This target is dihydroorotate dehydrogenase from Planctomycetota, and the sequence shown may be only one domain of it.

Target: MSVLIVGGDHLGSIPKELDKIGVNDIKHLAGRSNQKMRNSIPESMDFIIVLCDYVNHNLSHKIKEYASLKEIPVVYAKRSWSSIYQKIKDNQCQLKKKGLLFPLN

Starting nanobody, numbered, like the target, sequentially along the chain: QVQLVESGGGSVQAGGSLRLSCAASGRTSSSLSMAWFRQAPGKERENVAVIVWYSDRTYYAESVKGRFTISRDNAKNTVYLQMNSLKPEDTAVYYCAASNYVRGGLGGPGEFDYWGQGTQVTVSS

Co-folded model of the target and the binder:
């Protein structure tokens, strides 16, 4: 399962925790990136995590438009594993409709 | 920004060993994987090993499996390449690289965001 994480200067333990739940293809786009999104985003991702407190307004808008065009589910969370875990859990029905299944406890 | 500095290159006889080091500095916590590449004269840059920074997953080119070992020291923000049973065809400039992208396996140079200046390894017959 693959994820694009948008925002933050660093991810701390988040990549390790995502790996434990079967998300082991990870791209990070830092919240201060000025690079073109097309060159920074792989052609396919299963879902996107936006770290709300660490992403600029323009990047957030571009990610929302990209995700809508490609029909990629987006999860909005704070930069912590507990927030990400809870938001994945809260959106589990919508993620399942896109064929994404998480081994959550 | 991440800055990468390789060391440990040099000349060695076939069958010998070298250990390369790559010291990382700057915003190293934003890197998700690190790798060693090599480039022999007249050839394209080749990925020889990858390590996932937040796990123990490692990947190797078939040409170096069993002879090369990639490892890390998180306290020193350093990645190593232990090269054993060296052959003349291992002669190259070796580059350390870092990426904000993890994939299952080796990757191309375009998938790596940060590069060192390289260190020469020469293996004589």

Every structure, contact and binding outcome described here was computed by a structure prediction model, and none was measured.

The first variant carried R27→K in CDR1. In the parent, R27 made only slight contact with D9, a loop acid on the target. The substitution kept the positive charge but changed the shape of the group carrying it. The variant was predicted to bind about as well as the parent, which was kept. K27 made no lasting contact with the target in the model. Since the arginine had touched so little, there was probably not much to lose.

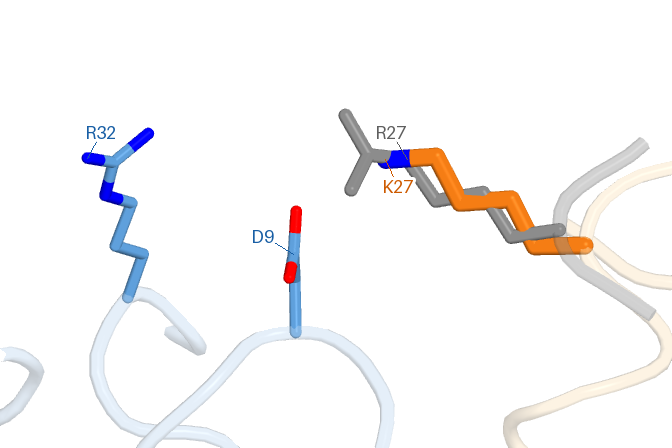
Close-up of R27→K near target residues D9 and R32, with the old side chain in gray, the new one in orange and the target in blue. Throughout, dashed lines are the polar contacts of just the one model drawn; the text counts only contacts that most of the models share.

R57→Y was tried in CDR2. R57 formed a salt bridge with D19, an acid on the target's helix, and tyrosine replaced that charged side chain with a neutral aromatic one. By the score the variant was inferior to the parent, a plain predicted loss, and the substitution was dropped. The model no longer settled on a reliable way of docking the nanobody. The likely reason is that tyrosine carries no positive charge with which to answer D19.

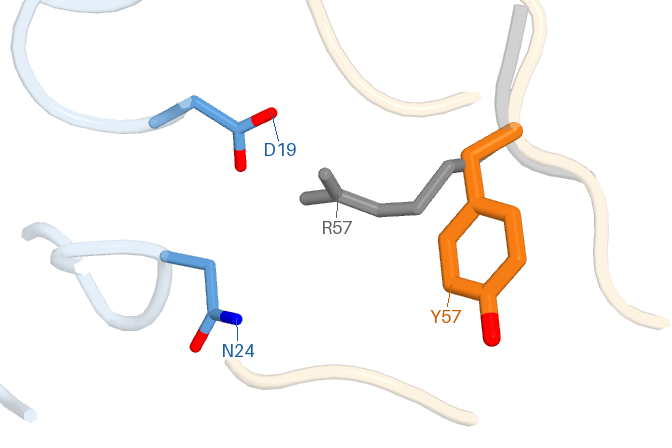
Close-up of R57→Y, laid onto the earlier design's pose, with target residues D19 and N24.

V102→A changed the middle of CDR3. V102 paired with I26, on a target strand, through a hydrogen bond between the two backbones, so the substitution trimmed a side chain that was not itself making the bond. This variant was predicted to bind more tightly than its parent, and A102 was carried forward. The backbone bond to I26 remained. The listed contacts therefore do not explain the gain, although the smaller side chain may simply have been easier to accommodate beside the strand.

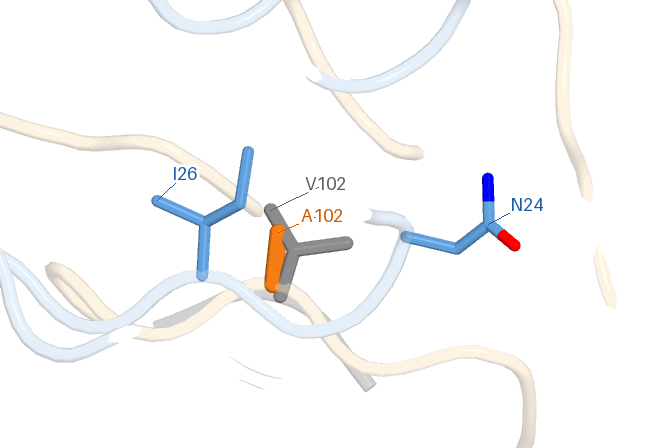
Close-up of V102→A beside target residues N24 and I26.

With A102 in place, R103→Y was tested one position along CDR3. R103 lay near D25, an acid on the target strand, but touched it only lightly. Tyrosine removed the positive charge and added an aromatic ring. The predicted loss was large, and the parent stood. No dependable docking emerged for the variant. Light as the modelled contact was, the arginine's charge may have mattered near D25, and tyrosine could not supply it.

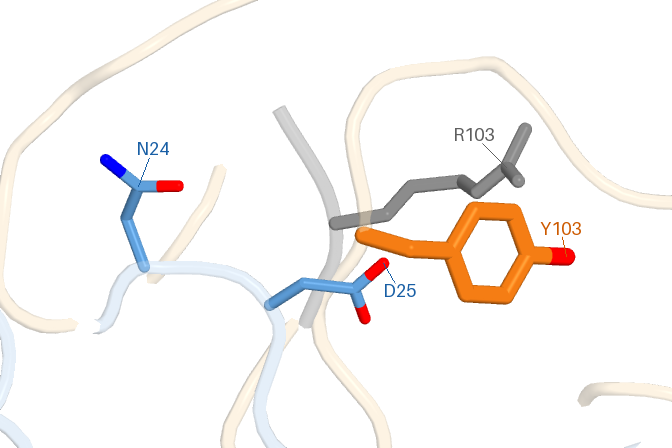
Close-up of R103→Y near target residues N24 and D25.

L32→N moved back to CDR1. L32 rested against P15 on the target helix and I26 on the strand, a largely hydrophobic pairing, and the substitution put a polar amide there. The variant was far inferior by the computed score and was not kept. The model could not place it with any confidence. Asparagine is a poor substitute for leucine against nonpolar neighbors, which is the probable cause.

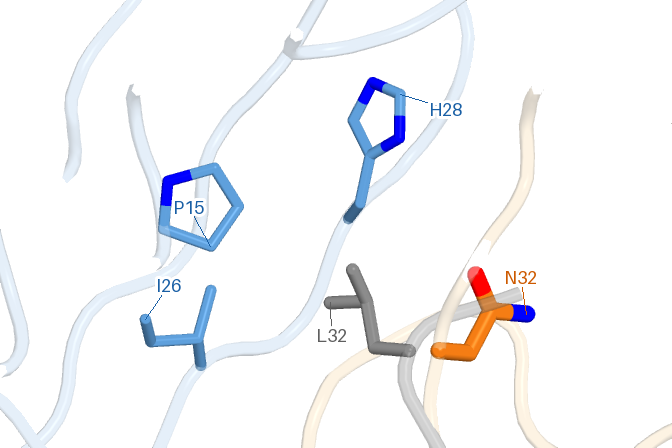
Close-up of L32→N, laid onto the earlier design's pose, with target residues P15, I26 and H28.

A102→V + R103→S came as a pair. The first put back the valine of the starting design at the position whose backbone bonded to I26; the second replaced the arginine lying close to D25 with a small, neutral serine. Together they were predicted to bind far more weakly than the parent, which remained in place. The docking was no longer reliable. Loss of the positive charge near D25 may have contributed, but the pair does not show how much of the damage belonged to either substitution.

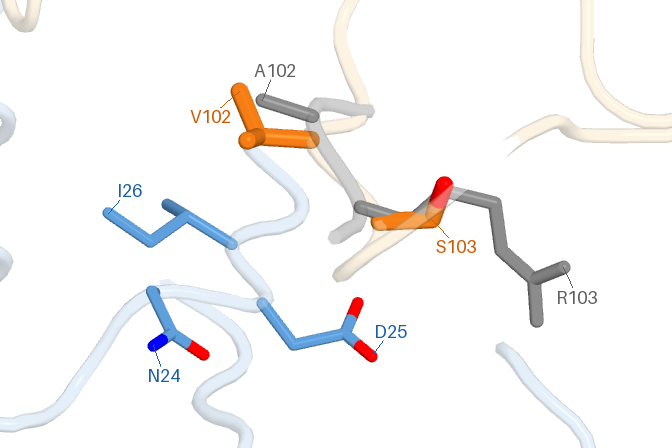
Close-up of A102→V + R103→S near target residues N24, D25 and I26.

N100→D tested the start of the CDR3 contact region. In the parent, N100 hydrogen-bonded to K27, lay against K27 and H28, and bonded to the backbone of H28 through both its side chain and its own backbone. Aspartate is similar in size but negatively charged. The score put this variant below the parent, a clear predicted loss, and N100 stayed. Only the backbone-to-backbone bond with H28 survived in the model. Despite the opposite charge on K27, no salt bridge appeared, and the missing side-chain hydrogen bonds offer the likelier account of the loss.

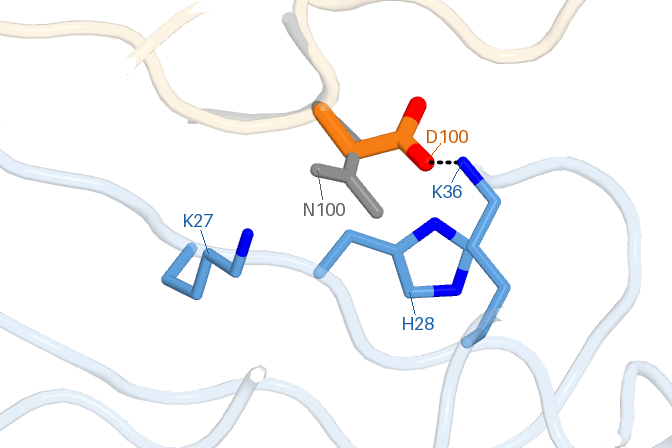
Close-up of N100→D near target residues K27, H28 and K36.

S29→N + R103→Y combined a CDR1 change with one in CDR3. S29 just reached H10, in a target loop, while R103 sat lightly against D25. The substitutions brought in a larger polar side chain at 29 and a neutral aromatic one at 103. The result was a large predicted loss, and neither was adopted. The model found no trustworthy docking. R103→Y alone had already fared about as badly, so it could account for the failure by itself; what S29→N contributed cannot be told.

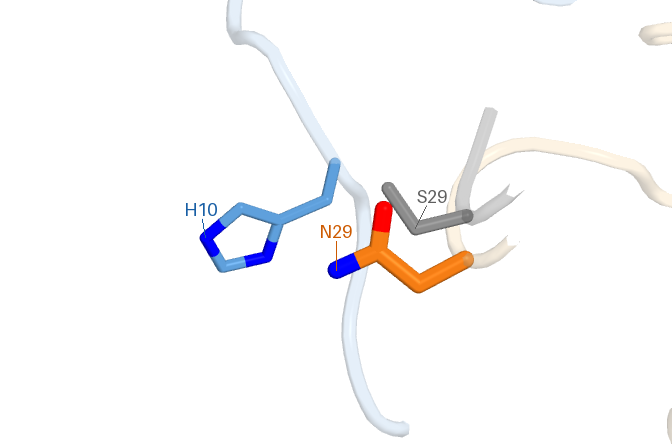
Close-up of the S29→N substitution from this pair, near target residue H10.

L32→W returned to the CDR1 leucine that lay against P15 and I26. Unlike asparagine, tryptophan is largely hydrophobic, but it is much bulkier than leucine. The variant was predicted to bind far more weakly than the parent, so L32 was retained. Again the model gave no docking that could be relied on. Excess size is a reasonable suspicion here: hydrophobic character alone was evidently not enough at this position.

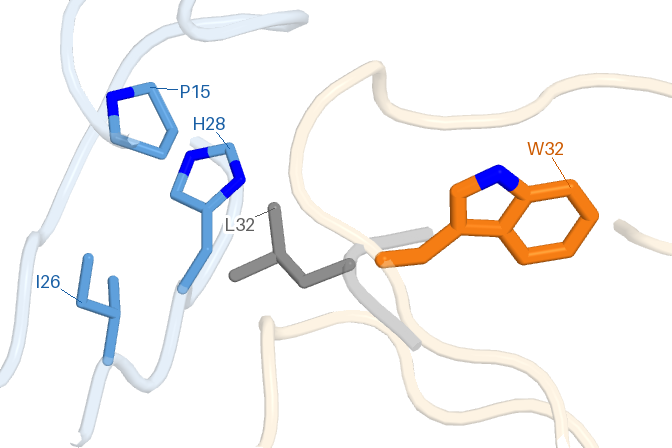
Close-up of L32→W, laid onto the earlier design's pose, with target residues P15, I26 and H28.

N100→S + Y101→R altered two neighbors in CDR3. N100 had the bonds to K27 and H28 described above, and Y101 hydrogen-bonded to D25 while lying against D25, I26 and K27. The pair shortened one polar side chain and exchanged an aromatic one for a positive charge. It proved superior to the parent by the computed score, and both substitutions were carried forward. S100 kept its bond to K27 and its backbone pairing with H28, but lost the side-chain bond to the H28 backbone. R101 formed a salt bridge with D25 and still lay against K27. Elsewhere, R103 settled more firmly on D25, the binder's R27 no longer sat near the like-charged R32 of the target, and Y54 lost contact with I26. The new charge pairing with D25 is a plausible source of the gain, but the two substitutions were not tested separately.

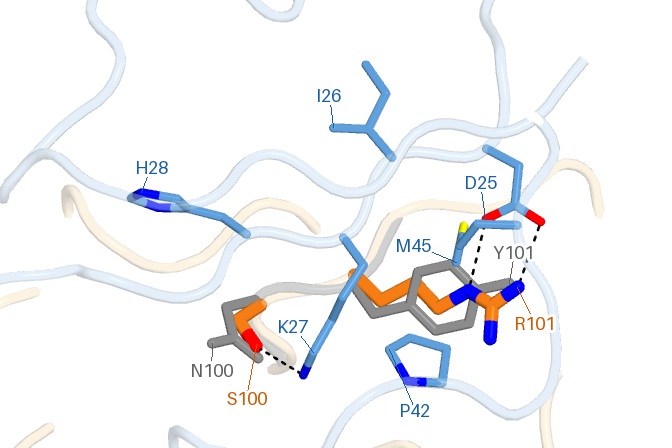
Close-up of N100→S + Y101→R, with target residues D25, I26, K27, H28, P42 and M45.

S100→G + R101→G stripped both side chains from the same stretch. In the new parent, S100 bonded to K27 and paired with H28 through its backbone, and R101 held its salt bridge to D25 while touching K27. This variant was far inferior by the computed score, and S100 and R101 were kept. Its docking could not be modelled with confidence. Glycine offers neither a polar side chain for K27 nor a charge for D25, and it also makes a loop more flexible; which of the two positions mattered more is unresolved.

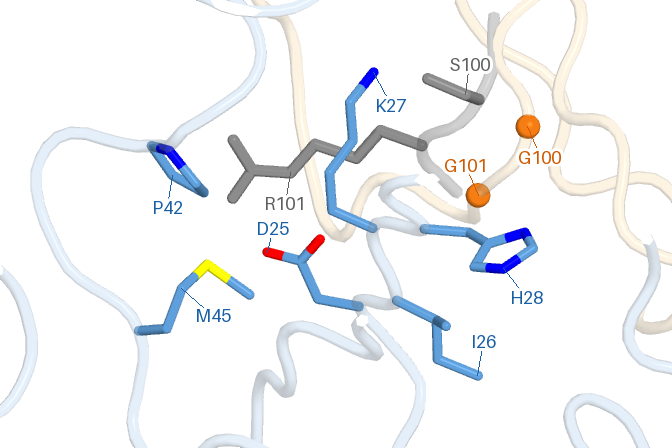
Close-up of S100→G + R101→G, with target residues D25, I26, K27, H28, P42 and M45.

S55→T made a small change in CDR2, adding a methyl group while keeping the hydroxyl. S55 had no lasting contact with the target. The predicted binding was level with the parent's, and the serine stayed. T55 did reach D19, but its neighbor Y54 shifted at the same time, giving up D19 and touching I26 instead. One contact gained against another lost may be why the score hardly moved.

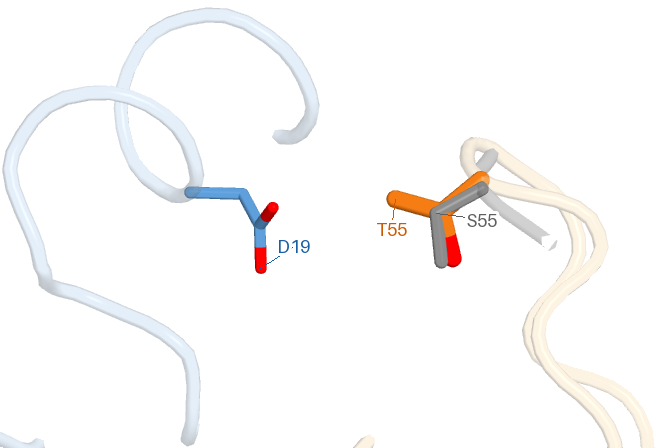
Close-up of S55→T near target residue D19.

S100→V exchanged a small polar side chain for a hydrophobic one. S100 was hydrogen-bonded to K27 and paired through its backbone with H28. The variant was predicted to bind more weakly than the parent, a plain loss, and was set aside. V100 preserved the backbone pairing and lay against K27, but the hydrogen bond to that lysine was gone. Valine's side chain cannot form one, which probably explains the result.

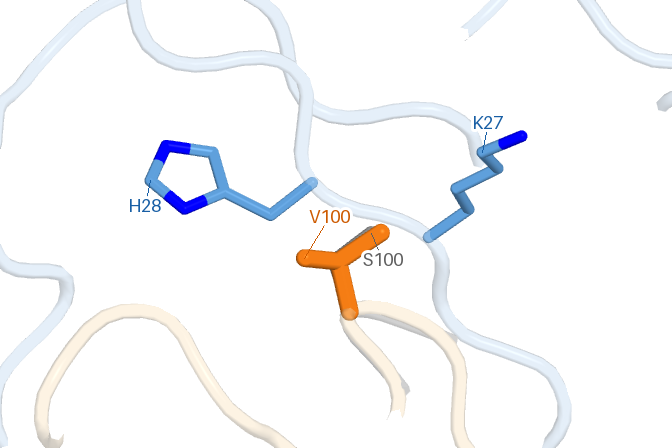
Close-up of S100→V near target residues K27 and H28.

W53→L concerned a CDR2 residue with no lasting contact with the target. It replaced a large aromatic side chain with a smaller hydrophobic one. This gave a predicted gain over the parent, and L53 was carried forward. L53 did not touch the target either. The one new contact was in CDR3, where S100 now also hydrogen-bonded to the backbone of H28. That may be part of the improvement, but the contacts do not show how a change at 53 would bring it about.

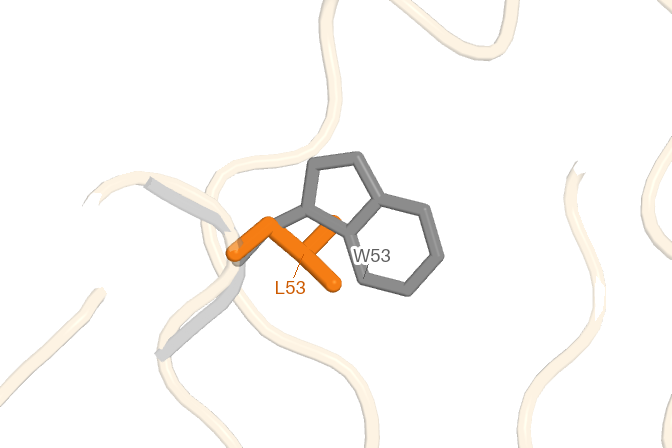
Close-up of W53→L, where no target residue is close enough to be drawn.

Y54→M addressed the neighboring CDR2 tyrosine, which lay against P15, K16 and D19 on the target helix. Methionine is hydrophobic and flexible, with neither an aromatic ring nor a hydroxyl. The predicted loss was large, and Y54 was kept. M54 still touched P15 and D19 and added N24 and I26, though it lost K16. The list of contacts therefore does not account for so steep a fall; the missing aromatic ring is one possible cause.

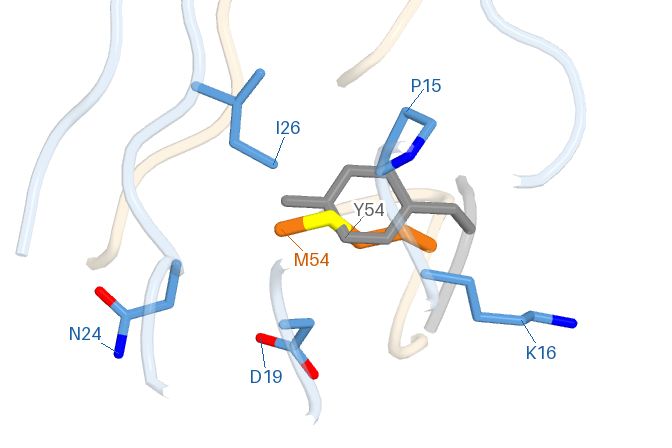
Close-up of Y54→M, with target residues P15, K16, D19, N24 and I26.

S29→Q placed a longer polar side chain in CDR1, where S29 only grazed H10 on the target. By the computed score, variant and parent were practically equal, and S29 stayed. Q29 also did no more than graze H10. The added length evidently found nothing useful to hold, which fits the unchanged result.

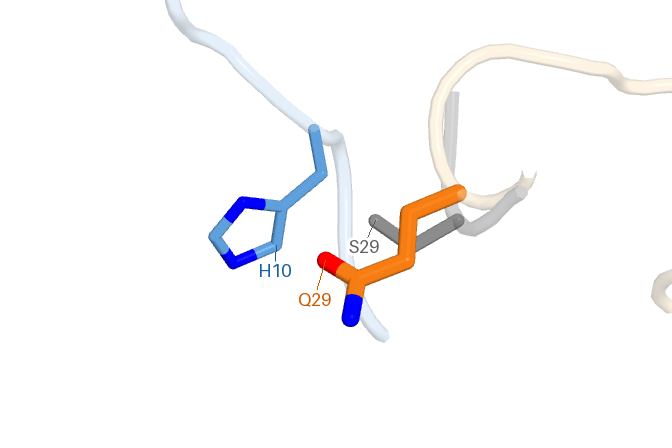
Close-up of S29→Q near target residue H10.

S100→Y + A102→Y put two large aromatic side chains into CDR3. S100 was bonded to K27 and, through both side chain and backbone, to the backbone of H28; A102 paired with I26 through its backbone. The variant was predicted to bind far more weakly, and the parent was left unchanged. No reliable docking remained. Bulk is the likely problem, with two small residues beside the strand enlarged together, but the pair does not reveal whether one of them was enough to cause it.

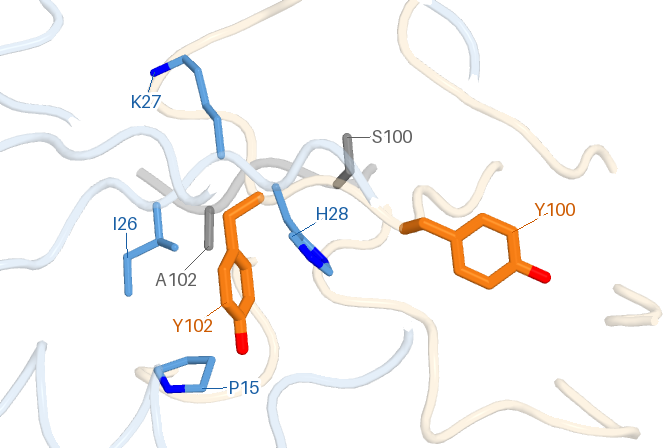
Close-up of S100→Y + A102→Y, with target residues P15, I26, K27 and H28.

Y54→K tested a charged side chain in place of the tyrosine lying against P15, K16 and D19. Lysine could in principle answer the acid D19, but it would also bring a positive charge near K16. The variant was far inferior to the parent by the computed score, and Y54 stayed. The model did not arrive at a credible docking. Like methionine, lysine lacks the aromatic ring, and repulsion from K16 may have added to the trouble.

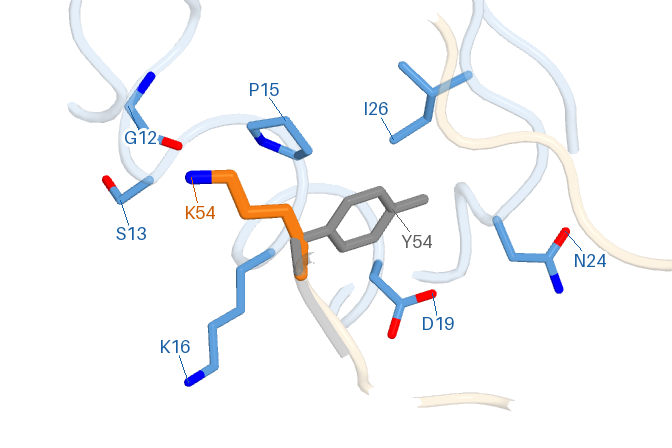
Close-up of Y54→K, laid onto the earlier design's pose, with target residues G12, S13, P15, K16, D19, N24 and I26.

R57→K revisited the CDR2 arginine and its salt bridge with D19, this time keeping the positive charge. Predicted binding was essentially unchanged, so the parent kept its arginine. K57 formed the same salt bridge with D19. Retaining the charge seems to have been sufficient, in contrast to the neutral tyrosine tried there earlier.

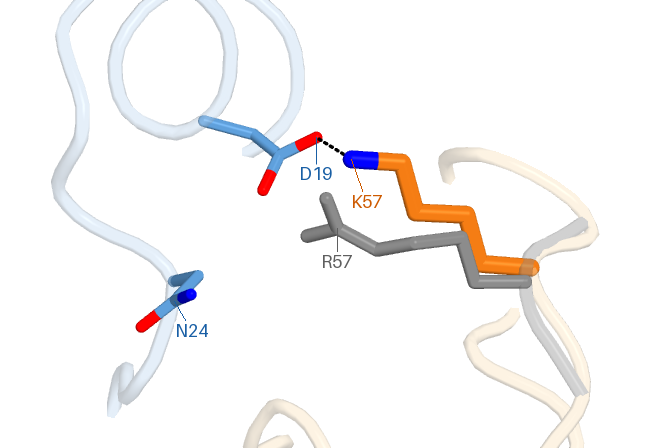
Close-up of R57→K near target residues D19 and N24.

The best design overall was therefore the parent with V102→A, N100→S, Y101→R and W53→L. It was predicted to bind far more tightly than the starting nanobody, although the model's confidence in the interface was only moderate.

Final nanobody: QVQLVESGGGSVQAGGSLRLSCAASGRTSSSLSMAWFRQAPGKERENVAVIVLYSDRTYYAESVKGRFTISRDNAKNTVYLQMNSLKPEDTAVYYCAASSRARGGLGGPGEFDYWGQGTQVTVSS

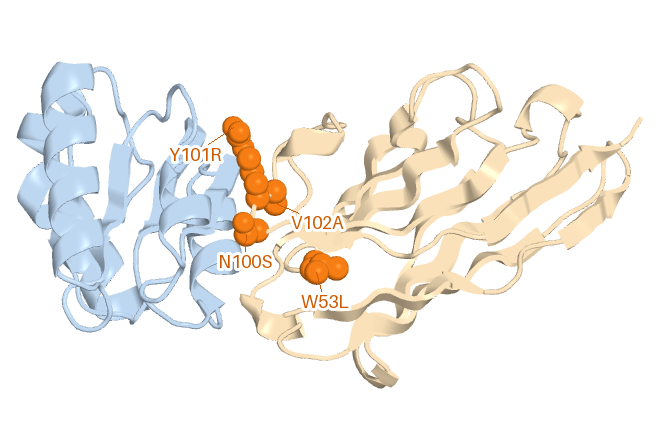
The whole final complex, with the target in pale blue, the binder in pale orange and the side chains that differ from the start shown as orange spheres.

Taken together, the predictions favored a binder that meets the target strand D25 to H28 with CDR3 and the helix residues P15, K16 and D19 with CDR2. Along the strand, position 100 was best served by a small polar residue that could hydrogen-bond to K27 and H28. Aspartate and valine each weakened the prediction there, while glycine and tyrosine failed only in pairs. Position 101 appeared to suit arginine, which can pair with D25, though its benefit was never separated from that of S100. Position 102 favored alanine over valine, with its backbone bonded to I26; larger residues there fared badly, but only alongside other changes. Position 103 called for its arginine near D25, since tyrosine alone brought a large predicted loss.

On the CDR2 side, position 57 needed a positive charge for D19, and arginine and lysine served equally well. Position 54 favored tyrosine, as neither hydrophobic methionine nor charged lysine could replace it. In CDR1, position 32 wanted a hydrophobic side chain of about leucine's size: asparagine was too polar and tryptophan probably too large.

Positions 27, 29 and 55 tolerated the single changes tried, but offered no predicted gain. Position 53 favored leucine over tryptophan without touching the target, for reasons the contacts leave open. What the predictions advise against is removing positive charge opposite D19 or D25, placing bulk or polarity at position 32, and giving up the small polar side chain at position 100.